Biochemist: The target is a Spo0A C-terminal domain-containing protein from Bacillota: MIKETKKAIIMEITDVLRDIGMPAHVKGFYYVREAIHMVYHDASLLDHMMDGVYATIAERHQTSMQSVERVIRAAIEITWLRGNTEEIMRIFHNTIDGRKARPTNKEFIALLVDYLNIKHM

The starting binder is a nanobody, numbered sequentially rather than by an antibody scheme: EVQLVESGGGVVQPGGSLRLSCAASGFTLSTAHMSWVRQAPGKGPEWVSRILGSKGSIYYADSVKGRFTISRDNSKNTLYLQMNSLRPEDTALYYCARWRTRETGPASSSQGTLVTVSS

Predicted complex (target, then binder):
């Protein structure tokens, strides 16, 4: 497997996050992109959000796991409040009806990873 | 070697039921992240259901919610999709897919089993 596929995936994640309206100027955009990338390449990390995903991001960015969680959560909240509703529904259709609260960090990441997996099947 | 072998497809009348099985080898199903996916003739693939990790969190596409049930039998390392109240629009090639992990390598899928719902 060529490493070029990993680079293409990170670009796809970036495009999806921009398309749903996640603000690209906040730390949460980049943290959630890293989280999605990690879980896409190793789905077992979805069972290790704190000690696997957030811990790794926190170490890379010299911050705490709690800060990573909070910053990702805030980015998702902004996206649900002010993002591109049509694109969100296109990607998350059966987990986003007009009556549901925003997903948890884990749910959001899992949905994006599954979307990417299916797209590449 | 990772393998996913599905069975249970066939022809059924509207309103009927089928149970699909997906036997896994080369990895432990009980901690895996798995999806059922379908592809209708002339259309792109559409996810149907997923079951995630050891907690087994379960999700369904709106089009099948209330009619389909995903489950797994960890002692048999087998994933199931119980399909009830089948409609002609459920006609598709159904396959199961395992998400990529560091240990098992790239995402993998079964070859698929055809489900035809027609009167």
């Amino acid at each position: 497997m060529i490493k070029e596929t990993k680079k293409a995936i990170i670009m796809e994640i970036t495009d999806v996050l921009r398309d749903i309206g996640m603000p690209a100027h906040v730390k949460g955009f980049y943290y959630v992109r890293e989280a999605i990338h990690m879980v896409y390449h190793d789905a077992s990390l979805l069972d290790h959000m704190m000690d696997g995903v957030y811990a790794t991001i926190a170490e890379r960015h010299q911050t705490s796991m709690q800060s990573v969680e909070r910053v990702i959560r805030a980015a998702i909240e902004i996206t649900w409040l002010r993002g591109n509703t049509e694109e969100i529904m296109r990607i998350f259709h059966n987990t986003i009806d007009g009556r549901k609260a925003r997903p948890t960090n884990k749910e959001f990441i899992a949905l994006l990873v599954d979307y990417l997996n299916i797209k590449h099947m | 070697e990772v393998q996913l072998v599905e069975s249970g497809g066939g022809v059924v009348q509207p309103g009927g039921s089928l149970r699909l099985s997906c036997a896994a080898s080369g990895f432990t199903l009980s901690t895996a992240h798995m999806s059922w996916v379908r592809q209708a003739p002339g259309k792109g693939p559409e996810w149907v259901s997923r079951i995630l990790g050891s907690k087994g969190s379960i999700y369904y596409a709106d089009s099948v919610k209330g009619r389909f049930t995903i489950s797994r039998d960890n002692s048999k390392n087998t994933l199931y999709l119980q399909m009830n109240s089948l409609r002609p629009e459920d006609t598709a090639l159904y396959y199961c897919a395992r998400w990529r992990t560091r240990e098992t390598g790239p995402a993998s899928s079964s070859q698929g089993t055809l489900v035809t719902v027609s009167s």

Where does it sit?

Structural biologist: On a mostly helical surface, around target residues 40–47 and 107–121, with N94 in a nearby loop. The structures are models, so every effect on binding is computed rather than measured.

Biochemist: Binder W99 rests against target A43, A110, V113 and D114; R100 contacts target H41 and shares a backbone hydrogen bond with A43. How does W99N+R100S alter recognition?

Structural biologist: Predicted recognition worsens sharply, with no reliable placement. Both shorter side chains probably give up packing, but their effects cannot be separated.

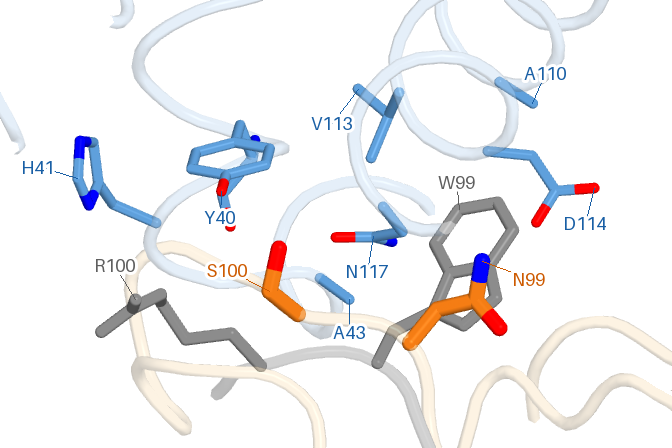
W99N+R100S laid onto the baseline pose near target H41 and V113, with old side chains gray, new ones orange and target residues blue. The close-ups each come from a single predicted structure, whose polar contacts are dashed; a bond that most other predictions lack is treated as absent in the text.

Biochemist: Binder R50 forms a salt bridge with target D114, and R102 hydrogen-bonds through its backbone to target D42. Is R50H+R102H a better binder than the baseline?

Structural biologist: No, it is predicted to be far poorer, and its position is uncertain. Histidine, shorter and mostly neutral, likely cannot sustain that salt bridge.

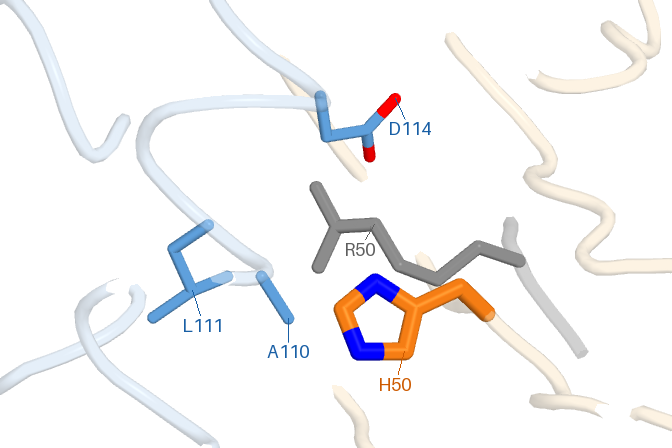
R50H beside target A110, L111 and D114.

Biochemist: Does R100N alone, at the contact with target H41 and A43, weaken or strengthen association?

Structural biologist: It weakens it greatly in the prediction, leaving no dependable pose. Asparagine could still offer the backbone bond, so arginine's long, charged side chain apparently matters.

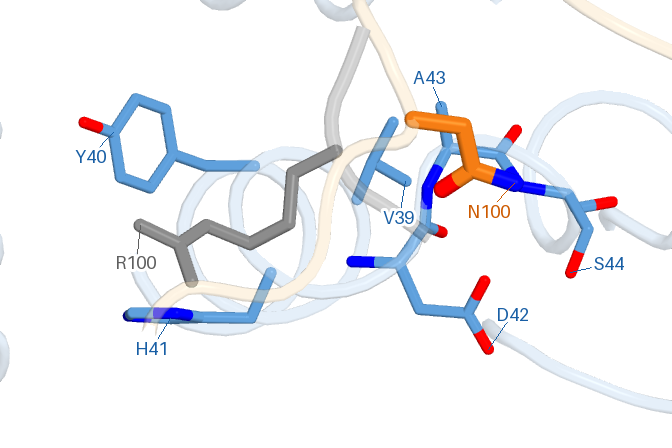
R100N laid onto the baseline pose near target Y40, H41 and A43.

Biochemist: Binder S54 grazes target D47, while W99 covers the target's A110 and V113. What is expected of S54H+W99Q?

Structural biologist: Binding is likely much impaired, and no clear arrangement emerges. Polar glutamine may be a poor cover for that nonpolar patch.

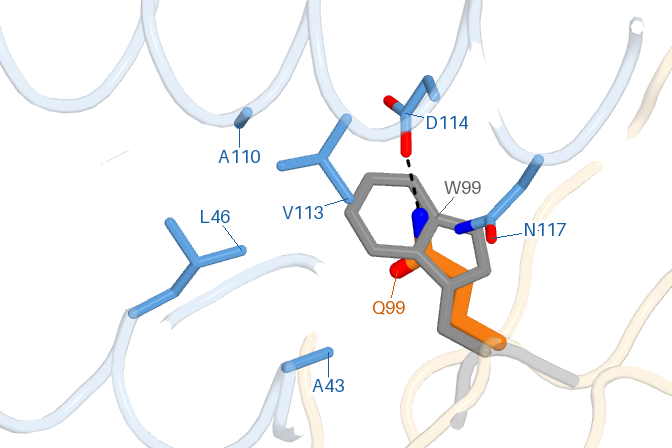
W99Q beside target A43, A110 and V113.

Biochemist: Binder L52 brushes target L46 and A110, S54 skims target D47, and S57 has no lasting contact. How does L52W+S54K+S57T affect recognition?

Structural biologist: Modelled recognition deteriorates badly. Tryptophan might be too bulky there, but without a trustworthy pose that is conjecture.

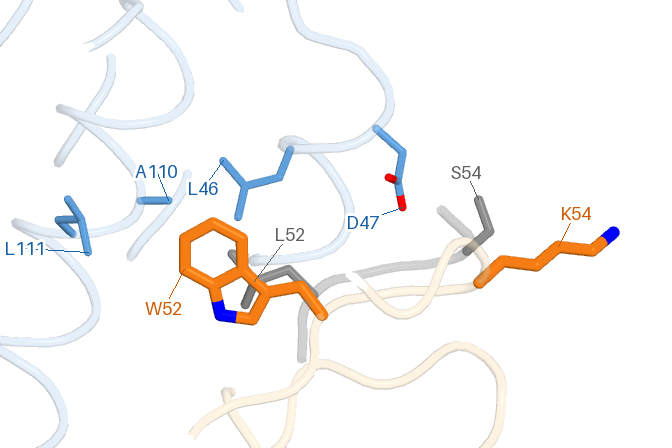
L52W+S54K near target L46, D47 and A110.

Biochemist: Next to W99 on its nonpolar patch, binder T101 lightly touches target residues 41–44. Does W99M+T101S make a better binder?

Structural biologist: No, a poorer one by prediction. M99 meets target N117 instead of the patch, and S101 stays peripheral. Hydrophobicity alone seems insufficient at 99.

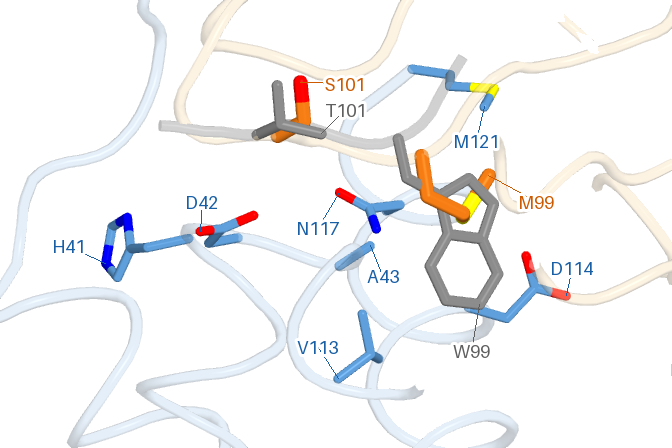
W99M+T101S near target A43, V113 and N117.

Biochemist: Binder H33 lies against target A43 and L46, hydrogen-bonding to the A43 backbone. Does H33Y weaken or strengthen association?

Structural biologist: It strengthens predicted association greatly and becomes the baseline. Y33 keeps the packing, extends it to target S44 and D47, and hydrogen-bonds to D47. Its longer reach plausibly helps here.

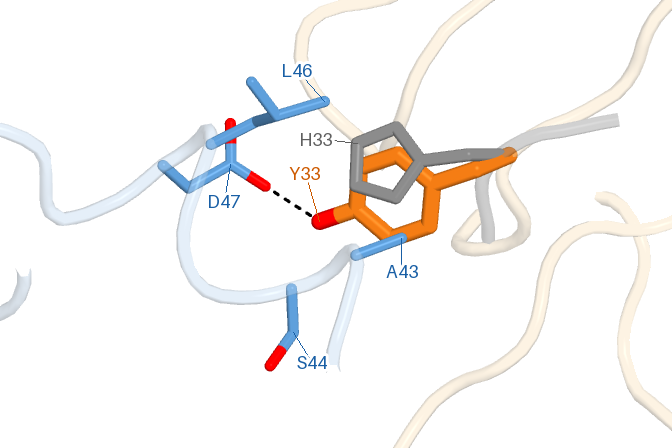
H33Y among target A43, S44, L46 and D47.

Biochemist: Binder S54 only just reaches target D47, as A107 does target N117 and M121. What should S54K+A107F do?

Structural biologist: Binding is likely improved, and both changes join the baseline. K54 has no stable contact, while F107 settles against target N117 and M121. Binder Y95 replaces A97 against M121, and W47 gains contact with target D114. The ring probably fills space alanine leaves empty, though neither change is tested alone.

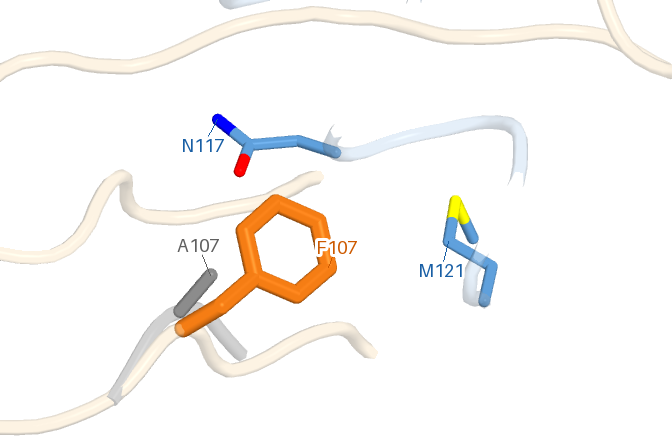
A107F beside target N117 and M121.

Biochemist: Binder W99 now also contacts target L46, and R100 adds hydrogen bonds to target Y40 and N117. How does W99R+R100L alter recognition?

Structural biologist: Computed recognition is far worse, without a credible pose. Presumably charge suits the nonpolar patch badly, and leucine cannot replace arginine's side-chain bonds.

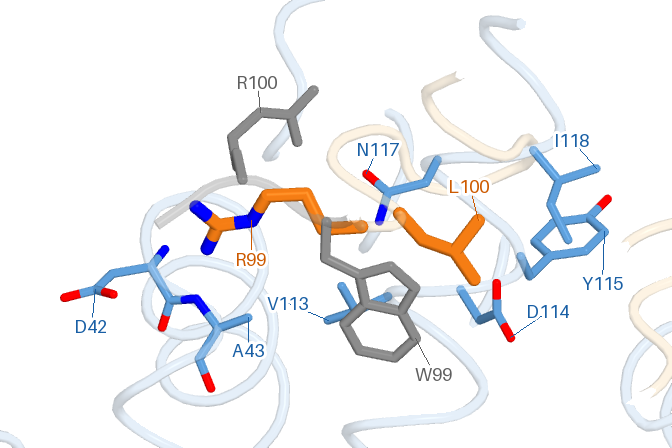
W99R+R100L laid onto the baseline pose near target A43, V113 and N117.

Biochemist: Binder Y59 leans on target E107. Is Y59R better than the baseline?

Structural biologist: No, it is predicted to bind less well, although R59 keeps that contact and adds a salt bridge. Binder W47 and R50 lose packing against target H93 and D114 respectively, which may outweigh the new charge pair.

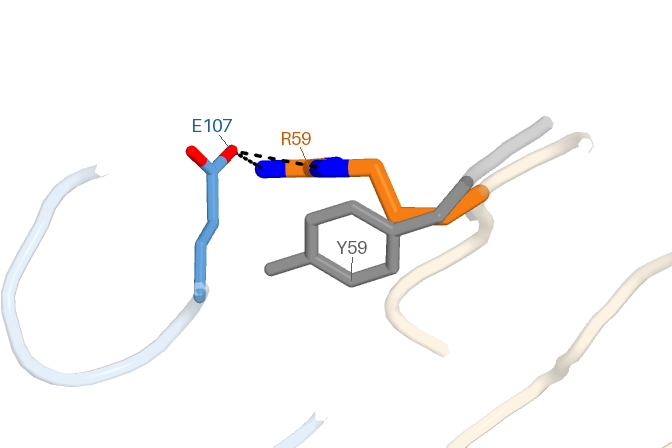
Y59R beside target E107.

Biochemist: Binder S57 has no regular partner, R100 engages target Y40, H41, A43 and N117, and F107 covers target N117 and M121. Does S57T+R100K+F107P weaken or strengthen association?

Structural biologist: It weakens modelled association severely. K100 retains only target H41 and A43, P107 grazes target N117, and T57 brushes target K106. Lost hydrogen bonds and lost ring packing probably add up.

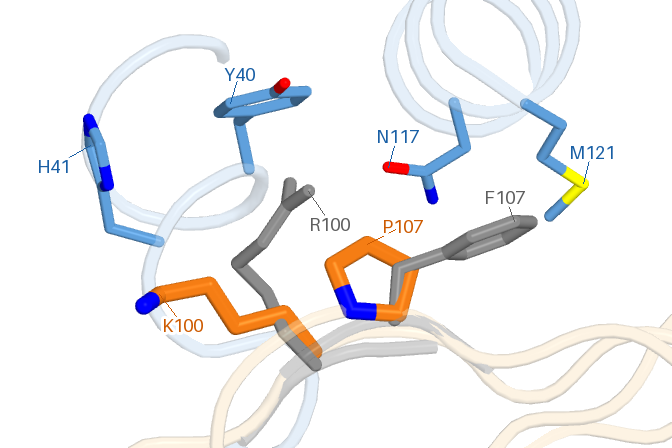
R100K+F107P near target Y40, H41, N117 and M121.

Biochemist: Binder I58 makes no consistent contact, R102 holds target D42, and F107 lies on target N117 and M121. What is the expectation for I58T+R102K+F107G?

Structural biologist: Binding is likely impaired. T58 remains uninvolved and K102 preserves the D42 contacts, but G107 loses touch. Removing the ring is the plausible cost, even though binder W99 picks up target N117.

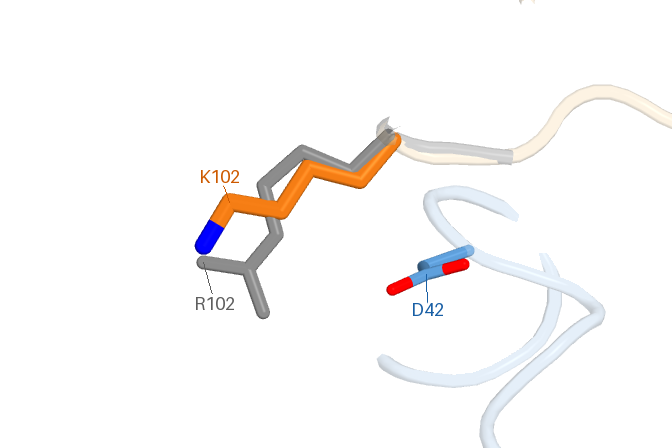
R102K beside target D42.

Biochemist: Binder R50 contacts target L111 and D114, T101 now rests on target A43, and F107 on target N117 and M121. What does R50G+T101H+F107S do to recognition?

Structural biologist: Predicted recognition falls steeply, and the binder cannot be placed reliably. Removing both a salt bridge and an aromatic contact could explain that.

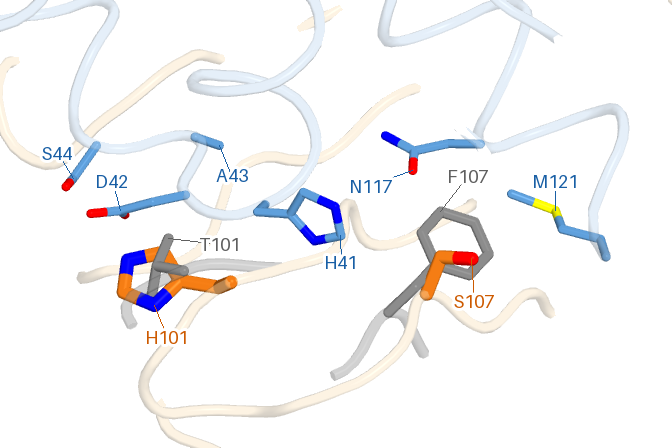
T101H+F107S near target A43, N117 and M121.

Biochemist: Binder S35 hydrogen-bonds to target D114, and R100 to target Y40, A43 and N117. Is S35D+R100K the better binder?

Structural biologist: No, it is computed to be poorer. D35 puts negative charge beside D114, and K100 loses the Y40 and N117 bonds. Either could hurt.

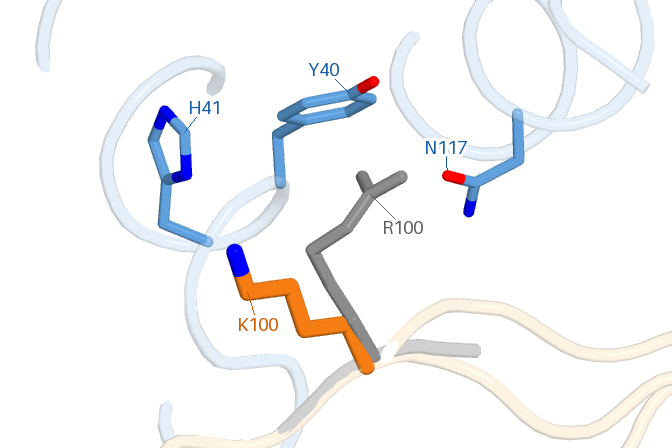
R100K beside target Y40, H41 and N117.

Biochemist: Binder W99 spans target A43, L46, A110, V113 and D114. Does W99Y weaken or strengthen association?

Structural biologist: Neither appreciably, in the prediction, so W99 stays. Y99 packs against only A43 and D114, but hydrogen-bonds to the latter, while binder L52 takes up target L46. An aromatic ring with a polar group seems an adequate substitute.

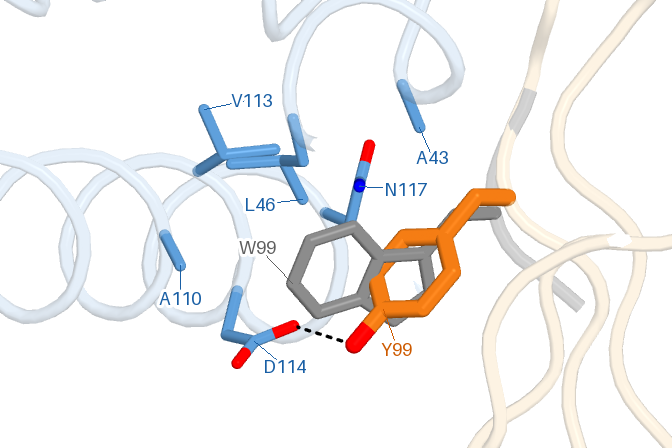
W99Y among target A43, L46, V113 and D114.

Biochemist: What is expected of S35R, replacing the binder serine that hydrogen-bonds to target D114?

Structural biologist: Binding is likely heavily impaired, with no convincing pose. Despite its complementary charge, arginine probably lacks room.

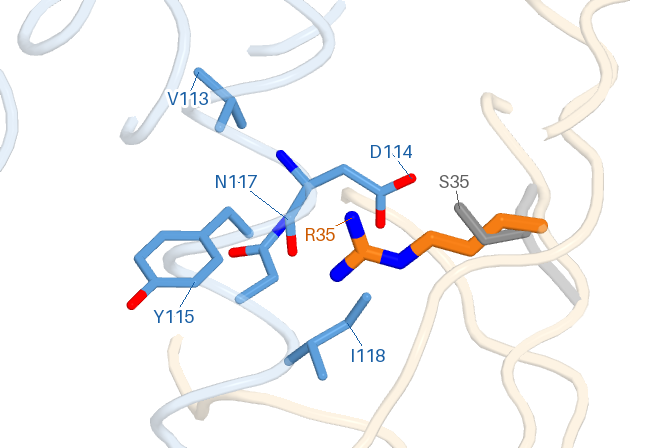
S35R laid onto the baseline pose near target D114, N117 and I118.

Biochemist: Binder Y33 contacts target A43, S44 and D47, I58 has no steady partner, and R102 holds target D42. How does Y33H+I58T+R102K alter recognition?

Structural biologist: Predicted recognition improves, and all three changes are kept. H33 lies against target A43 and L46 without the D47 hydrogen bond, T58 stays uninvolved, and K102 retains target D42. These contacts do not explain the gain, particularly given tyrosine's earlier advantage.

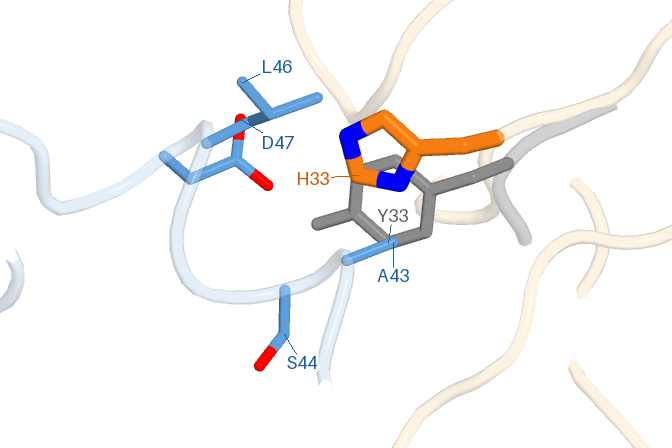
Y33H among target A43, S44, L46 and D47.

Biochemist: Which design ranks highest overall?

Structural biologist: The one carrying S54K+I58T+R102K+A107F, with a confidently modelled interface and far better predicted binding than the start: EVQLVESGGGVVQPGGSLRLSCAASGFTLSTAHMSWVRQAPGKGPEWVSRILGKKGSTYYADSVKGRFTISRDNSKNTLYLQMNSLRPEDTALYYCARWRTKETGPFSSSQGTLVTVSS

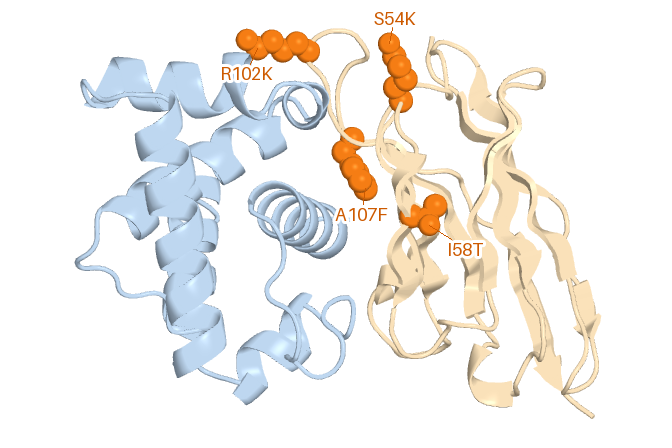
The final complex, with the target pale blue, the binder pale orange and side chains differing from the start as orange spheres.

Biochemist: What does this target want from a binder?

Structural biologist: The predictions favor tryptophan or tyrosine at binder position 99, against target A43 and D114, and arginine at 100 beside target H41. Around target D114, they favor a small hydrogen-bonding serine at 35 and a salt-bridging arginine at 50. Phenylalanine at 107 appears to suit target N117 and M121, although the evidence for 50 and 107 comes from combined changes.

Binder position 102 accepts arginine or lysine, consistent with its bond to target D42 coming from the backbone. Position 33 takes tyrosine or histidine, with tyrosine ahead in the only isolated comparison.

They disfavor nonaromatic replacements at 99, shortening 100, and bulk or probably negative charge at 35. Nor is pairing charges enough: arginine at binder 35 or 59 lowers predicted binding despite an acidic target neighbour.